# Designing a minibinder for a Roseivivax DUF4174 protein

The target is a DUF4174 domain-containing protein from Roseivivax, or possibly one domain of it.

Target sequence: MRRLPKWLAPSLIAALLGGAAMAQSDLFRTMPDPAELSNWRWENRLLFVIGGGQDDAAFDDQIERLRADPSGLRDRDLIVFTDPEGRSALSREFDAEGFAVVLVGKDGGVKRRETAPLALDSLYSTIDAMPMRRREMREDD

Starting binder, 94 residues: EELTKKEKEILEALKEFNPTDKEIDTFKDIMKEVREKGPENMDDDEMASLFSLVKKVVKRGKEGKETFEKLKKKMKKYFKDVPHVNKNIDELEI

A model of the two together, with the target as the first chain:
């Protein structure tokens, strides 16, 4: 232990923490500008979680549910965008008043919109019923 | 299932990006559905399936812009008379 350079130990810790942070940032991101949505078209399904401001229990509940199953989100190519204050340009385009959850497909179309926390089973049932998702699941077999 | 000549031209251009055998089979399945319905009747799900496949293969393959533009030209030729699909082909980027 005394033979290791001190700068190597901090570098190893930073690499481990950096890896974990990247994994979370891949799934949960801050709200993008509307013009950035084309970056994910044809690649990802997008879930927008919009809060009504501080102390929004529905927002916190929704995020907690989503964080409980990161593999289920990844399997469906989901990215979760959050706007806890509900003031982003994109949240206004969704005409959100208070808490909202919006599912956008890989084609850029709105597939679902809710004003109460969405259960993961319900979210997954919506996605898994899509013909494109059924094709994706057959390919993995 | 046999691909048409135009579908084979798209597949050969796609092969420059080294798709897997499963991805080639997926391409064939998508194009069979498109051909059976008629390309003018291609819905958003079929378009998303095709473009999702193409974008995944092209980005992983890391060929140059010229090779990608060749693929887009073959796709645009196939969808010549289908403006909504052709417009979306024009907007594909890597």

The target's site includes helical residues S38 to W40, P131, M132, R135 and E139, loop residues R41 to E43, D107 and M130, and strand residue K111. All structures and outcomes are computed, with no experimental confirmation.

Each variant is compared with the working design, the best so far. Substitutions are always in the binder.

## Variant 1: D45S

Q: D45, in binder helix 3, rests against target P131 and hydrogen-bonds to the M132 backbone. Before I order D45S, is it predicted to bind better or worse?

A: Worse; predicted binding drops. Serine still touches P131, but the hydrogen bond goes, as does binder S49's contact with target M132. Serine is probably too short to replace the carboxylate.

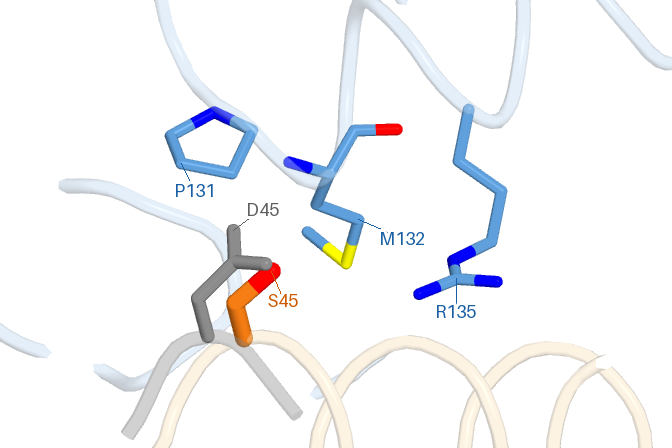
D45S near target P131, M132 and R135, with the old side chain gray, the new one orange and target residues blue. Here and below, any dashes link polar atoms that lie close in one sampled model; the text follows the consensus of the predictions, so the two can differ.

## Variant 2: E91L

Q: E91, in helix 5, forms a salt bridge with target R41. E91L would impair predicted recognition. True?

A: True, predicted recognition is impaired. Leucine has no reliable modelled placement, but removing arginine's charged partner is a plausible cause.

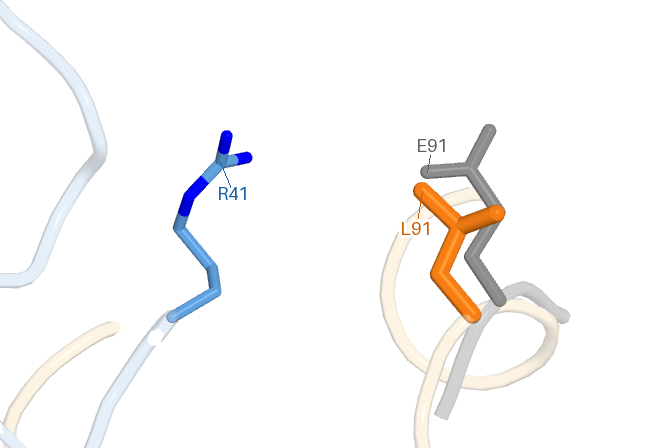
E91L beside target R41.

## Variant 3: L92F

Q: L92, in a binder loop, only grazes target W42. Is L92F modelled as a stronger binder or a weaker one?

A: A much stronger one in the model. Phenylalanine packs against W42, probably because its broad ring reaches the indole more fully. L92F enters the working design.

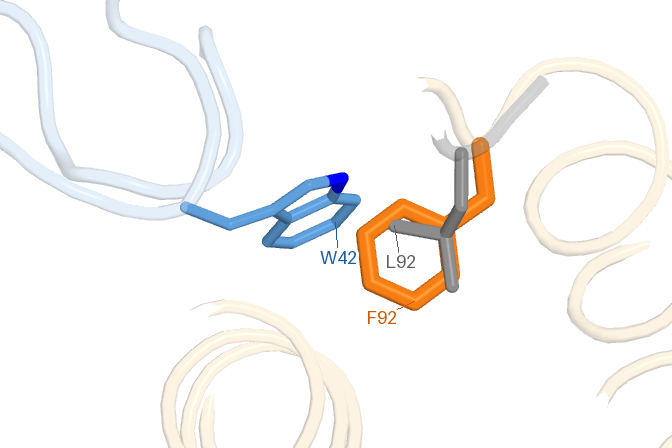
L92F beside target W42.

## Variant 4: D44Y

Q: D44, in helix 3, sits near the similarly negative target D107. Does D44Y compromise predicted recognition?

A: Yes, predicted recognition suffers. Tyrosine removes the like-charge pairing and lies against D107, while binder K55 loses its salt bridge to target E43. The bulky ring may shift the helix.

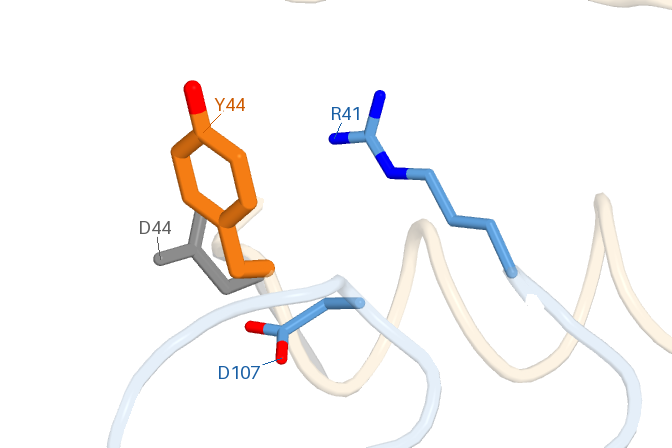
D44Y near target R41 and D107.

## Variant 5: T26K

Q: T26, in helix 2, touches and hydrogen-bonds to target E139. If I order T26K, should I expect better or worse binding?

A: Far worse, by prediction. Lysine touches R135 and E139 without a salt bridge or the old hydrogen bond, and binder D45 loses its hold on target M132. A long, positive side chain may fit poorly beside R135.

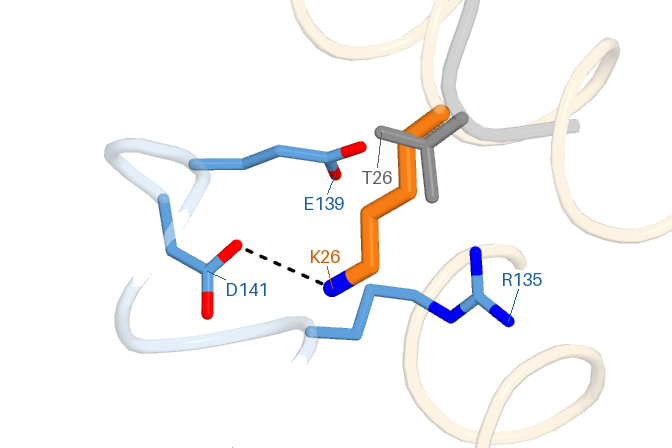
T26K near target R135, E139 and D141.

## Variant 6: N86V

Q: N86, in helix 5, makes no consistent contact with the target. N86V would impair predicted recognition. True?

A: Not true; predicted recognition improves. Valine makes no consistent contact either, and binder K55's salt bridge to target E43 disappears, so the contacts do not explain the gain. N86V is carried forward.

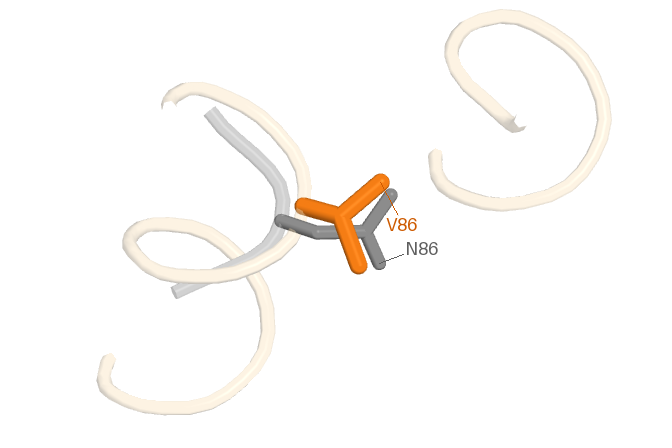
N86V, with no target residue close enough to draw.

## Variant 7: S52P

Q: S52, in helix 3, hydrogen-bonds to the backbone of target W42. Which describes S52P in the model, stronger binding or weaker?

A: Much weaker predicted binding, and proline's placement is uncertain. It has no hydroxyl to offer and probably distorts the middle of the helix.

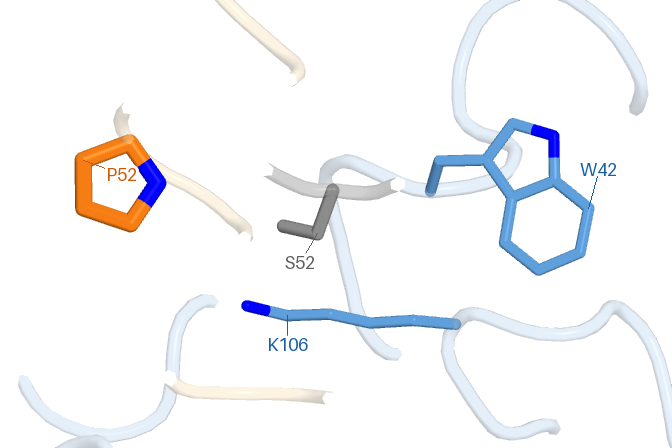
S52P overlaid on the earlier design's pose, near target W42 and K106.

## Variant 8: S49P

Q: S49, in helix 3, lies against target M132. Does S49P compromise predicted recognition?

A: No, predicted recognition improves. Proline touches both M132 and R135. Binder D45's backbone gains a hydrogen bond to target D107, despite their like charges, and binder E46 meets target P131. Binder K22 and D45 stop packing against target E139 and M132, respectively. The rigid ring may reposition the early part of the helix favorably. S49P joins the working design.

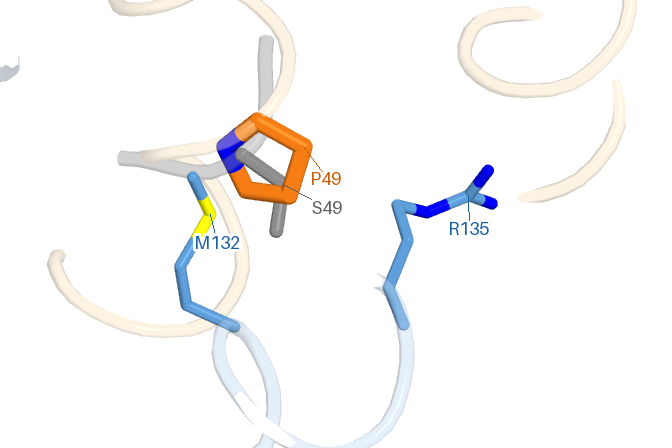
S49P beside target M132 and R135.

## Variant 9: K55R

Q: K55, in helix 3, now hydrogen-bonds to the backbones of target S38, N39 and R41, and both touches and forms a salt bridge with E43. I am considering K55R: is its predicted binding better or worse?

A: Worse; predicted binding falls. Arginine keeps the salt bridge and touches W42, but of the backbone bonds only the one to N39 survives. Lysine's compact tip seems to fit this cluster better than a flat guanidinium group.

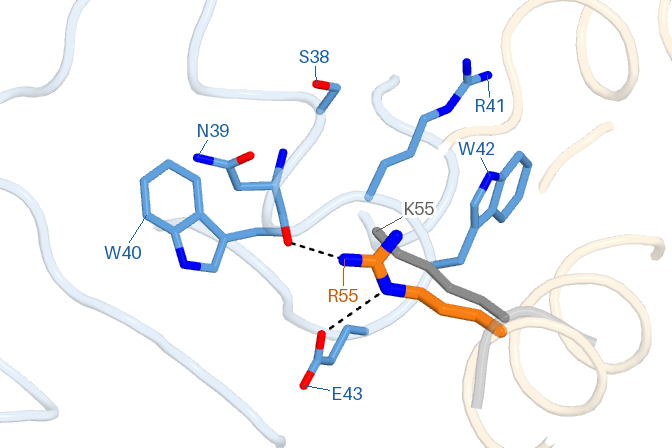
K55R beside target S38 through E43.

## Variant 10: I30K

Q: I30, in helix 2, now just brushes target R135. I30K would impair predicted recognition. True?

A: True, predicted recognition is severely impaired. The model cannot place lysine reliably. It might repel R135 or disturb the binder's own hydrophobic packing.

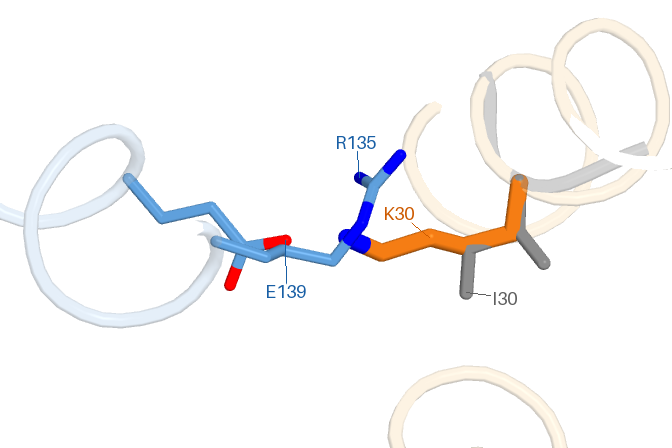
I30K overlaid on the earlier design's pose, near target R135 and E139.

## Variant 11: F92L

Q: F92, in the binder loop, packs against target W42. Is the reversal F92L predicted to be stronger or weaker?

A: Neither; it is modelled to bind about equally, although leucine again only grazes W42. With V86 and P49 present, the binder may depend less on this contact. F92 stays.

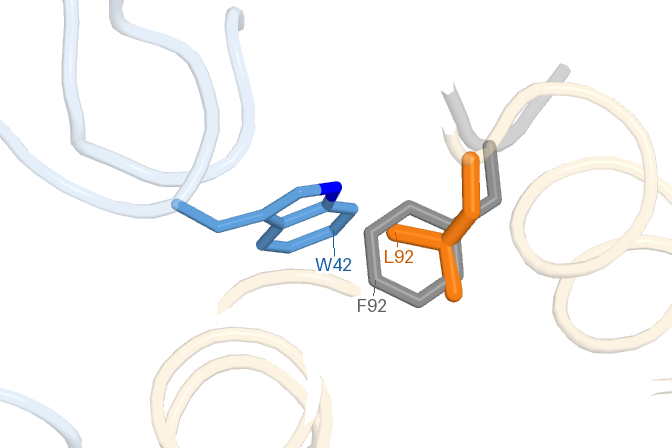
F92L beside target W42.

## Variant 12: P49A

Q: P49, in helix 3, contacts target M132 and R135. Does P49A compromise predicted recognition?

A: Yes, predicted recognition falls sharply. Alanine keeps R135 but loses M132, and binder residues 44 to 46 lose contacts with target D107 and P131. Gains at target E139 and W42 do not compensate. Proline's shape appears to help seat this stretch.

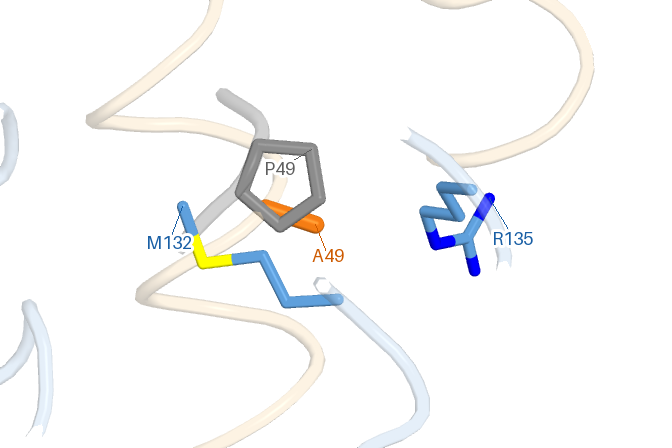
P49A beside target M132 and R135.

## Variant 13: D45E

Q: D45, in helix 3, touches target P131, hydrogen-bonds to the M132 backbone, and uses its own backbone to bond with like-charged D107. Would ordering D45E give me better or worse predicted binding?

A: Neither, the prediction is about the same. Glutamate keeps the D107 and P131 contacts, loses the M132 bond, touches M130 and forms a salt bridge with target K111. These changes plausibly cancel. D45 stays.

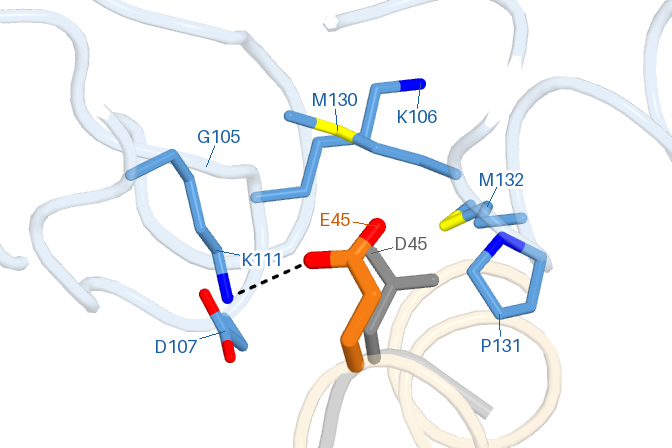
D45E among target residues including D107, K111, M130, P131 and M132.

## Variant 14: F51S

Q: F51, in helix 3, lies against target W42. F51S would impair predicted recognition. True?

A: True, the predicted loss is large. Serine's position is uncertain, but such a small, polar residue probably cannot replace the ring's hydrophobic cover for W42.

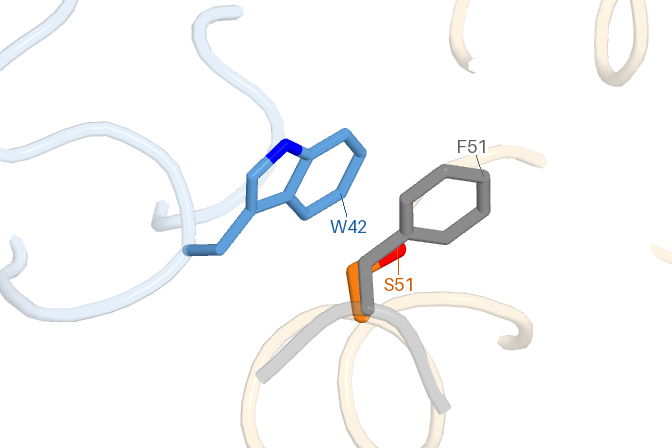
F51S overlaid on the earlier design's pose, beside target W42.

## Variant 15: K55P

Q: K55, in helix 3, engages target E43 and the backbones of S38, N39 and R41. Is K55P modelled as the stronger binder or the weaker?

A: By far the weaker in the model, with no dependable placement for proline. It lacks the amine those bonds need and may also kink the helix.

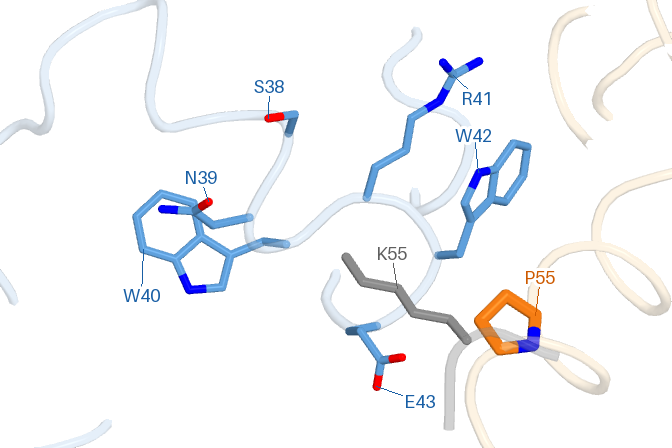
K55P beside target S38 through E43.

## Variant 16: P49V

Q: P49, in helix 3, sits against target M132 and R135. Does P49V compromise predicted recognition?

A: Yes, predicted recognition drops steeply. Like alanine, valine keeps only R135, and binder D44 and D45 lose their contacts with target D107. Binder K59 gains packing against target E43, to little avail. Hydrophobic bulk alone apparently cannot replace proline's geometry.

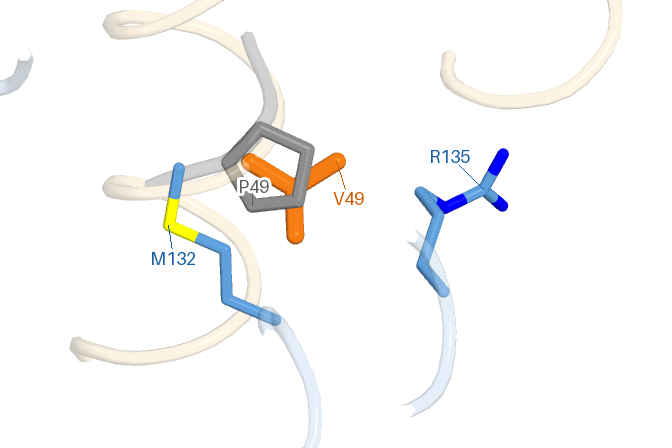
P49V beside target M132 and R135.

## Variant 17: D45P

Q: D45, in helix 3, touches target P131 and hydrogen-bonds with D107 and M132. Should I expect D45P to bind better or worse if I order it?

A: Worse; predicted binding declines. Proline merely touches D107, and binder E46 and A48 lose target P131 and M132, respectively. New contacts elsewhere, including a salt bridge from binder D44 to target R41, fall short. Lacking both a carboxylate and a backbone NH probably costs the hydrogen bonds.

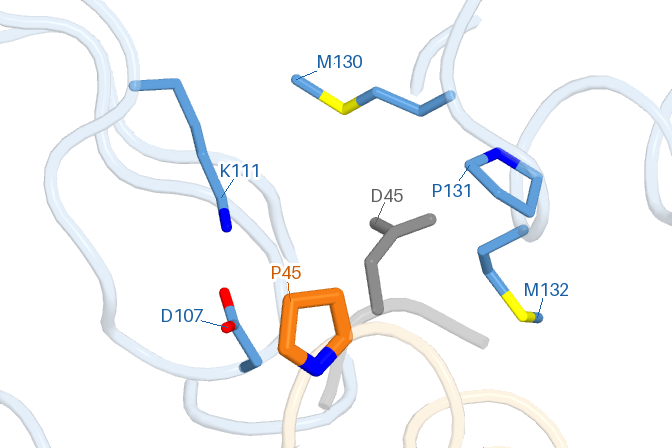
D45P near target D107, K111, M130, P131 and M132.

## What this target wants from a binder

The best design carries L92F, N86V and S49P. It is predicted to bind far better than the starting binder, with a confidently modelled interface.

Final sequence: EELTKKEKEILEALKEFNPTDKEIDTFKDIMKEVREKGPENMDDDEMAPLFSLVKKVVKRGKEGKETFEKLKKKMKKYFKDVPHVVKNIDEFEI

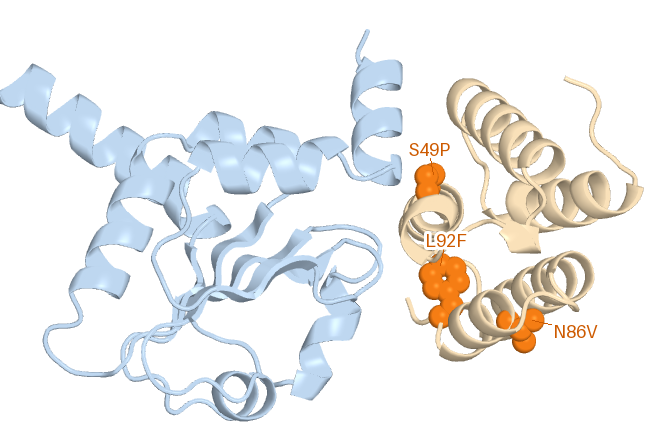
The final complex, with the target pale blue, the binder pale orange and side chains that differ from the start as orange spheres.

The predictions favor surrounding target W42 with binder A48, F51, S52, N88 and F92. The aromatic ring at 51 and serine's hydrogen bond at 52 appear especially important, whereas leucine does about as well at 92 in the final background. Beside W42, they favor lysine at binder 55 for the target's backbone and E43, and glutamate at binder 91 for target R41.

Around target P131, M132 and R135, the predictions favor proline at binder 49 and either acidic residue at 45. Binder D29 and E33 form salt bridges with R135, though neither is varied here. Valine is preferred to asparagine at binder 86, for reasons the contacts do not reveal.

The predictions argue against lysine at binder 26 or 30 near target R135, tyrosine at 44, alanine or valine at 49, and arginine at 55. Proline's benefit is specific to position 49: at 45, 52 and 55 it weakens predicted binding.